The target was a bacterial histidine phosphatase family protein.

Target sequence: MTTFYFVRHGHMDTSMAGKKFYKDFSYNMMTLSEKGIGQIKETAKDVRLANAELIIASPFGRTLHSAAILSKELNIDMKVETDLHEWLADAVSYDFLPDDIAEKSYKALSENEGRHPIGETCLWESAEQMKKRVMKVLDKYKDFDSVIVVCHGTLMQYVLGIPHPENGQIEVLTY

Starting binder sequence: SERFKELIKEKRELDKIVDVYDEKIKKQEKEDEKKGEKESKELKELKAEKRKVLPVLYLVEFLISVQ

Modelled complex:
């Protein structure tokens, strides 16, 4: 049995949004605000994390910055796992969707509690699909006793069956 | 794009609202602790008001992420 400590990344810095290479370059390259840095430093003080052997992290700027802070504060190595990425509004083509379609997908996810309606073709990633890719990642680390998983709110909500977590929130899965 | 800028502005306003509730919650938690209470009616109400804002914030954050 391995204990996985899921951590939602800290608050993001949006001050460069729409400027320089951040104009059309994705939000997903942005890192933590000063508030976000403080949140993760506070998370690092949680005694449950003290004996963690490894950090695995989603590849986004916000999650990598959070993982780097935890790695430094706890003196723990980290690895990057691309399949820890956030929920996908298009899990068929992996395309960006128009705002109205993306919003409908997000609301459909919530209204259906993460399940695809029976008989419908859905672009958006289901809770089952998210759980499958996340658990496949965790299977790689089952030889450890304790692992920190730095990731995203929607992923945690539907993989762990919890309300959408706050920045820096820890949720425990024993698997 | 103009949509992206609007969403960023909305996120910033929602973040400010959440910050206000977080400050009030911290203050109320200290007051409750002094009284030996685990969670007062006032603290429950503040947390409930914050929970009304969070779904809107999370939707806006998602929409920003797919720009």
């Amino acid at each position: 049995m391995t204990t996985f400590y899921f951590v939602r990344h800290g608050h993001m810095d949006t001050s460069m949004a729409g400027k320089k290479f951040y104009k059309d370059f994705s939000y997903n390259m942005m890192t933590l605000s000063e508030k976000g840095i403080g949140q993760i430093k506070e998370t690092a003080k949680d005694v449950r994390l003290a004996n963690a052997e490894l950090i695995i992290a989603s590849p986004f700027g916000r999650t990598l910055h959070s993982a780097a802070i935890l790695s430094k504060e706890l003196n723990i190595d980290m690895k990057v796992e691309t399949d820890l990425h956030e929920w996908l509004a298009d899990a068929v083509s992996y395309d960006f969707l128009p705002d109205d379609i993306a919003e409908k997908s997000y609301k459909a996810l919530s209204e259906n509690e993460g399940r695809h309606p029976i008989g419908e073709t859905c672009l958006w990633e289901s809770a089952e699909q998210m759980k499958k890719r996340v658990m496949k990642v965790l299977d790689k680390y089952k030889d450890f006793d304790s692992v920190i998983v730095v990731c995203h709110g929607t992923l945690m909500q539907y993989v762990l069956g919890i309300p959408h977590p706050e920045n820096g929130q820890i949720e425990v899965l024993t698997y | 794009s103009e949509r992206f800028k609007e969403l960023i502005k909305e996120k910033r306003e929602l973040d400010k609202i959440v910050d206000v509730y977080d400050e009030k919650i911290k203050k109320q938690e200290k007051e409750d602790e002094k009284k030996g209470e685990k969670e007062s009616k006032e603290l429950k109400e503040l947390k409930a008001e914050k929970r009304k804002v969070l779904p809107v914030l999370y939707l806006v954050e998602f929409l920003i992420s797919v720009q």

All structures and outcomes below came from a structure prediction model, not from measurement, and real binding may differ.

The first mutant changed the binder from S to N at position 1, R to W at 3, F to L at 4 and S to E at 65. Predicted affinity for the target was reduced. The model could not place either this mutant or the starting binder reliably on the target, so no contacts explained the drop. The starting binder remained the baseline.

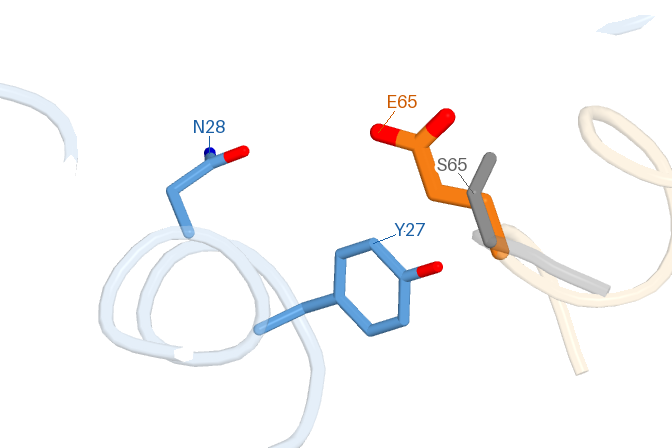
S to E at binder position 65 near target Y27 and N28, with the old binder overlaid on the new pose, the old side chain gray, the new one orange and target residues blue. Throughout, dashed lines are the polar contacts of just the one model drawn; a bond that most other predictions lack is treated as absent in the text.

Next came L to Y at position 59 and S to A at 65, both in the binder's second helix. Together they seemed to hurt predicted binding. One added an aromatic ring and the other removed a hydroxyl, but the binding geometry remained too uncertain to interpret either.

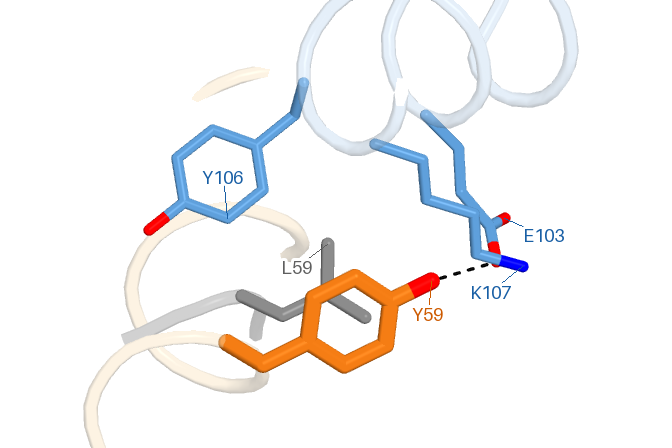
L to Y at binder position 59, with target E103, Y106 and K107.

With S to R at position 1, R to K at 3, Y to R at 58 and L to F at 59, modelled recognition of the target was poorer. The mutant carried more positive charge, but without a credible pose the loss could not be tied to that.

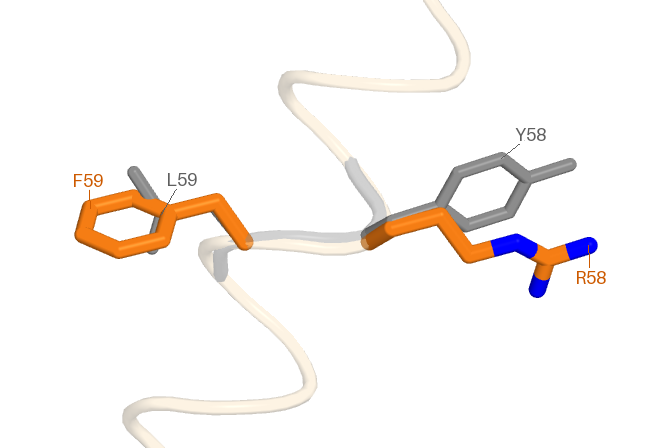
Y to R at binder position 58 and L to F at 59, with the old binder overlaid on the new pose and no target residue near enough to draw.

Swapped into the baseline, K to N at position 50 and F to L at 62 impaired predicted binding. The second helix lost a charge and traded a ring for a smaller hydrophobic side chain. Its placement on the target was still unresolved.

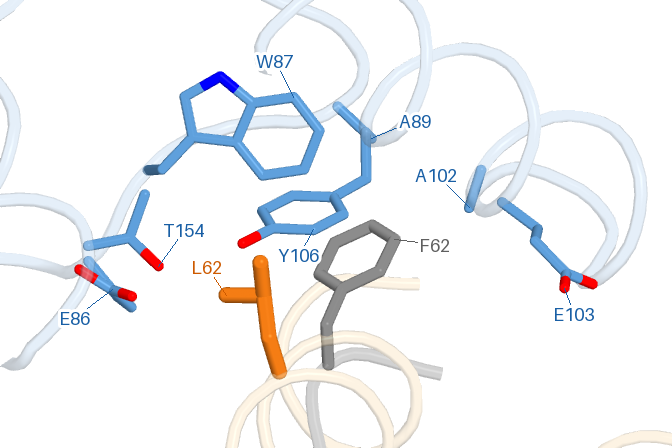
F to L at binder position 62, with target residues including E86, W87, Y106 and T154.

The mutant with R to K at position 3, I to L at 8, R to A at 12 and E to R at 61 was expected to bind less tightly than the baseline. Again there were no dependable contacts to compare.

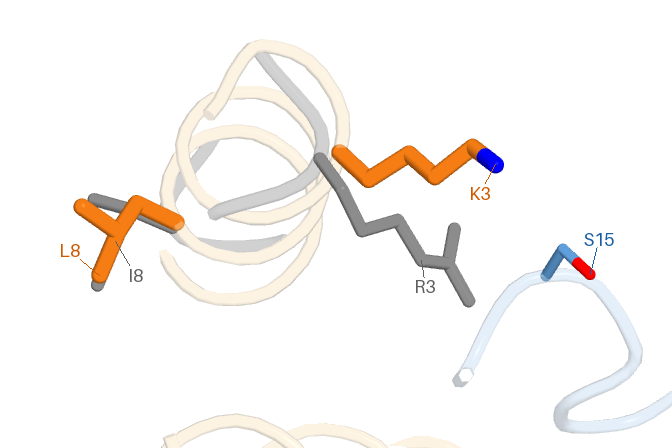
R to K at binder position 3 and I to L at 8 near target S15, with the old binder overlaid on the new pose.

After D to T at position 15 and I to Y at 64, one replacement in each helix, computed affinity fell. Neither the lost acid nor the added ring could be singled out, since the binder still had no settled position.

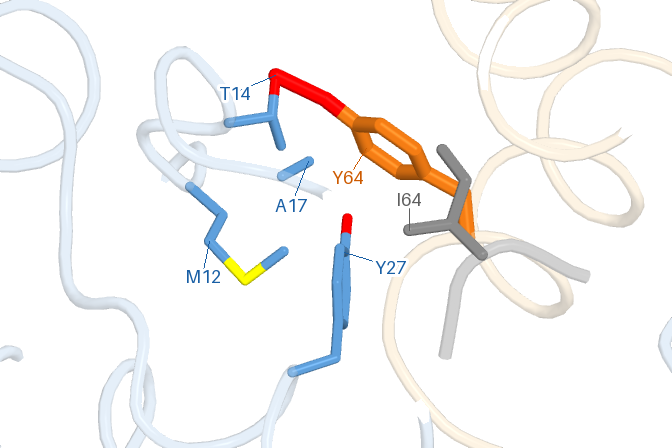
I to Y at binder position 64, with target M12, T14, A17 and Y27.

The pairing of F to E at position 62 and I to L at 64 seemed to help predicted binding greatly. The model now placed the binder with confidence. Binder E62 lay against target E86, W87 and Y106 and hydrogen-bonded to T154, while binder L64 rested on target Y27. Unlike phenylalanine, glutamate can accept a hydrogen bond, which may have outweighed the like charge of nearby E86. Leucine branches farther from the backbone than isoleucine and generally suits a helix better. Neither replacement was tested alone, and the pair became the baseline.

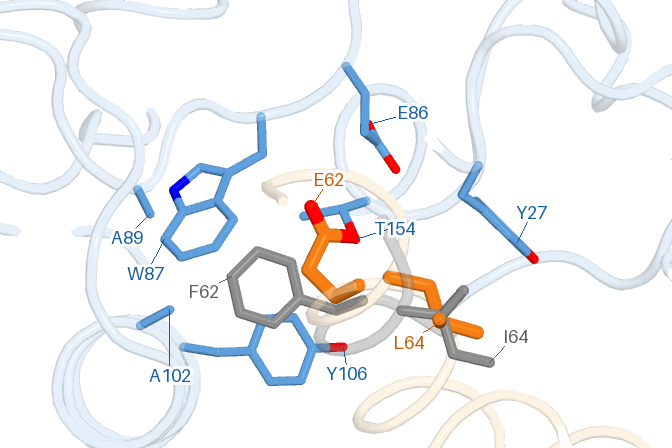
F to E at binder position 62 and I to L at 64, with target residues including Y27, E86, W87, Y106 and T154.

In the mutant with K to R at position 50 and E to K at 62, predicted recognition was far poorer. The pose became unreliable again. In the baseline, binder K50 had formed a salt bridge with target E166, which arginine could in principle preserve. The charge reversal was therefore the likelier cause: lysine might look attractive beside target E86, but it could not accept a hydrogen bond from T154. The two replacements were not separated, so this remained an inference.

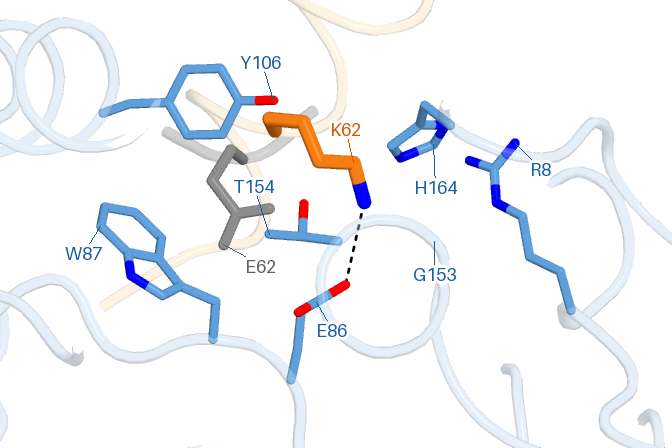
E to K at binder position 62, with target residues including R8, E86, W87, Y106 and T154.

Introduced together, E to A at position 23, L to F at 59, S to T at 65 and V to Q at 66 boosted modelled binding. Binder position 23 had no lasting target contact either way. The larger F59 kept leucine's contacts with target E103 and Y106 and also reached K107. Binder T65 retained a backbone hydrogen bond to target N28 and a hydrogen bond to target R62, giving up serine's other bond to N28 but touching E86.

Binder Q66 lay against target W87 and A89, as valine had, and its amide also hydrogen-bonded to their backbone. Binder R3 moved its salt bridge from target D99 to E103. The broader packing and new backbone bonds plausibly contributed, and all four replacements entered the baseline.

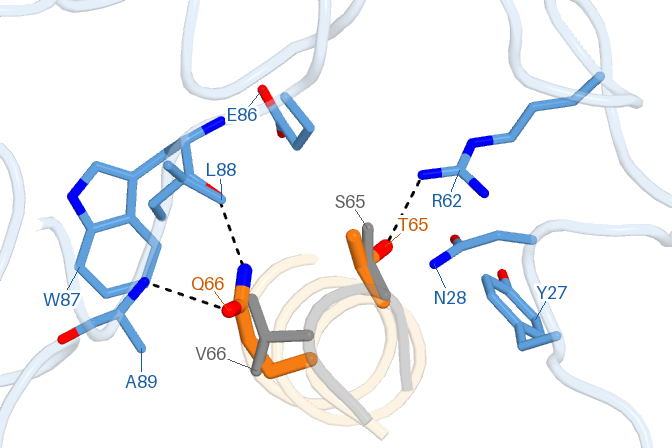
S to T at binder position 65 and V to Q at 66, with target residues including N28, R62, E86, W87 and A89.

The mutant carrying F to Y at position 4, K to F at 50, E to W at 61 and T to E at 65 was predicted to bind much less tightly, and it had no trustworthy pose. In the baseline, binder F4 had touched target A17 and Y27, while binder K50 and E61 had formed salt bridges with target E166 and R8. Aromatic rings could replace neither bridge, and an acid at 65 would probably have sat close to target E86. Any of these could have mattered.

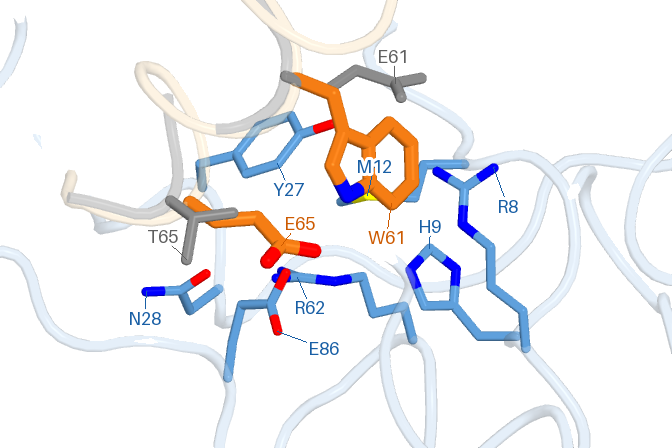
T to E at binder position 65 and E to W at 61, overlaid on the earlier design's pose, with target residues including R8, N28, R62 and E86.

Predicted affinity after R to Q at position 12 and Y to W at 58 was essentially unchanged. Binder Q12 reproduced arginine's hydrogen bonds to target T14, including the one to its backbone, suggesting that a charge was unnecessary there. Binder W58 kept tyrosine's contact with target H164, lost its hydrogen bond to the P165 backbone and gained contact with E166. The baseline stayed as it was.

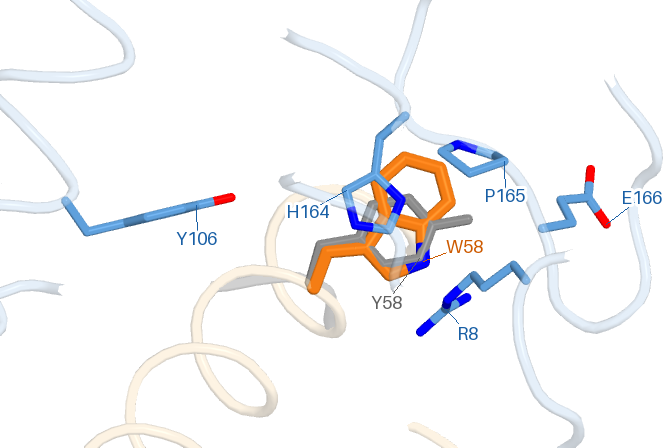
Y to W at binder position 58, with target residues including H164, P165 and E166.

Combining F to L at position 4 with D to E at 15 appeared to hurt binding in the model. Binder E15 touched and hydrogen-bonded to target H11 just as aspartate had, but L4 no longer held the ring's contacts with target A17 and Y27. Elsewhere, binder K11 lost contact with target T14, binder F59 lost target K107, and binder R3 switched back to target D99. The smaller side chain at 4 was the more evident suspect, and neither replacement was kept.

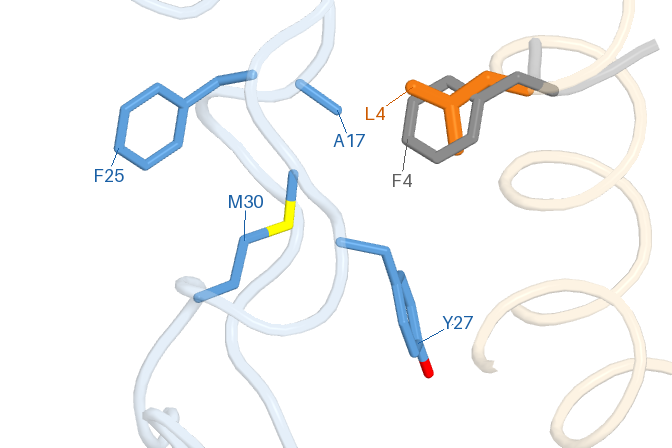
F to L at binder position 4, with target A17, F25, Y27 and M30.

With K to M at position 5 and Q to M at 67, computed recognition was better. Binder K5 had made no persistent target contact, whereas M5 settled against target A17, a natural partner for a nonpolar side chain. At the binder's C-terminus, M67 exchanged glutamine's hydrogen bond to target D99 for packing against it. Binder Q66 also reached target A102, while binder R3 lost its salt bridge to E103. Added packing may have outweighed the polar losses, and this mutant became the baseline.

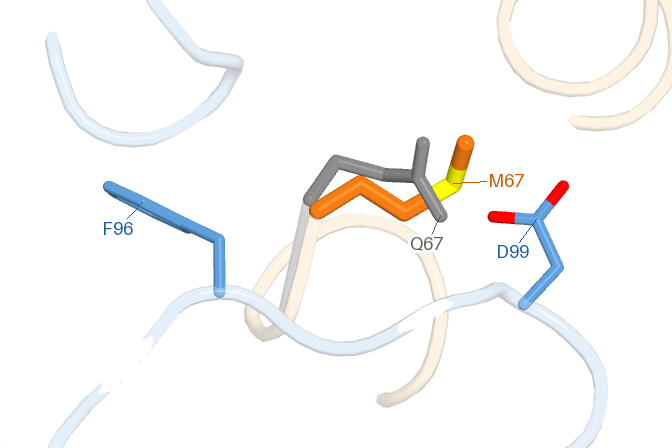
Q to M at binder position 67, with target F96 and D99.

Placed in that baseline, D to T at position 19, Y to L at 58, F to H at 59 and T to Q at 65 severely impaired predicted binding. Binder T19 reduced a salt bridge with target K35 to a hydrogen bond, and L58 still touched target H164. The smaller, more polar H59 kept target Y106 but lost E103 and K107. Binder Q65 preserved its predecessor's hydrogen bonds but lay against target Y27 and R62 instead of E86, and binder E62 also lost its packing with E86. Several losses probably added up, and the mutant was dropped.

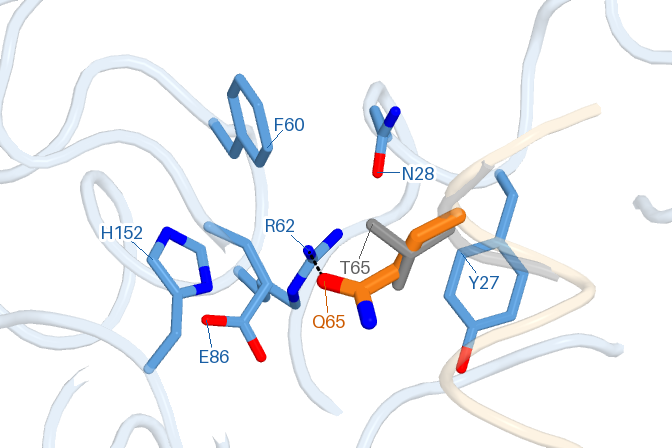
T to Q at binder position 65, with target residues including Y27, N28, R62 and E86.

The mutant with F to I at position 4 and E to D at 61 was expected to bind less tightly than the baseline. The shorter binder D61 still formed the salt bridge with target R8, but I4 lost contact with target Y27, and binder Q66 slipped from target A102. The echo of the leucine result suggested that an aliphatic side chain at 4 could not stand in for the ring, although neither was tested alone.

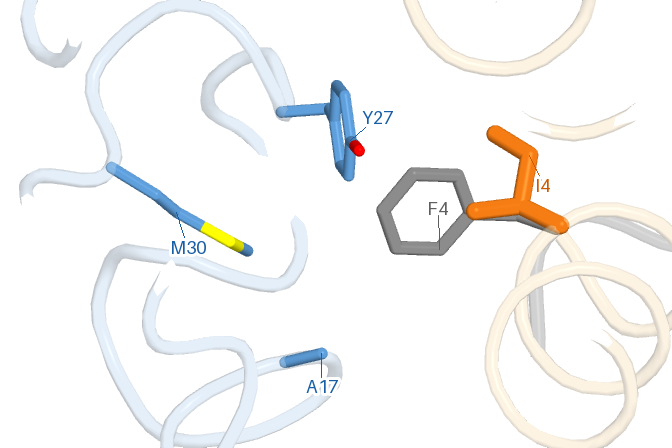
F to I at binder position 4, with target A17, Y27 and M30.

The best design overall was therefore the baseline with M5 and M67, which also carried A23, F59, E62, L64, T65 and Q66. It had a confidently modelled interface and was predicted to bind far better than the starting binder.

Final binder sequence: SERFMELIKEKRELDKIVDVYDAKIKKQEKEDEKKGEKESKELKELKAEKRKVLPVLYFVEELLTQM

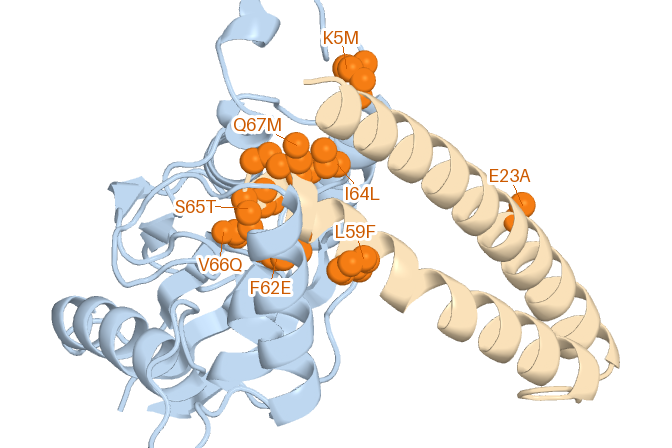
The final complex, with the target pale blue, the binder pale orange and side chains that differ from the start shown as orange spheres.

The predictions favored a binder anchored through the end of its second helix, with glutamate at 62 hydrogen-bonding to target T154 and leucine at 64 against target Y27. Around these they favored phenylalanine at 59 across target E103, Y106 and K107, a small hydroxyl side chain at 65 near target N28 and R62, an amide at 66 for the target's W87 and A89 backbone, and methionine at 67. On the first helix, they favored phenylalanine at 4 and methionine at 5 against target Y27 and A17, with hydrogen-bonding residues at 12 and 15 for target T14 and H11. Binder D19, K50 and E61 supplied salt bridges to target K35, E166 and R8, and position 58 accepted either tyrosine or tryptophan.

The choices to avoid, all judged from combined replacements, were lysine at 62, aliphatic residues at 4, histidine at 59, glutamate or glutamine at 65, and giving up the charges that formed those salt bridges.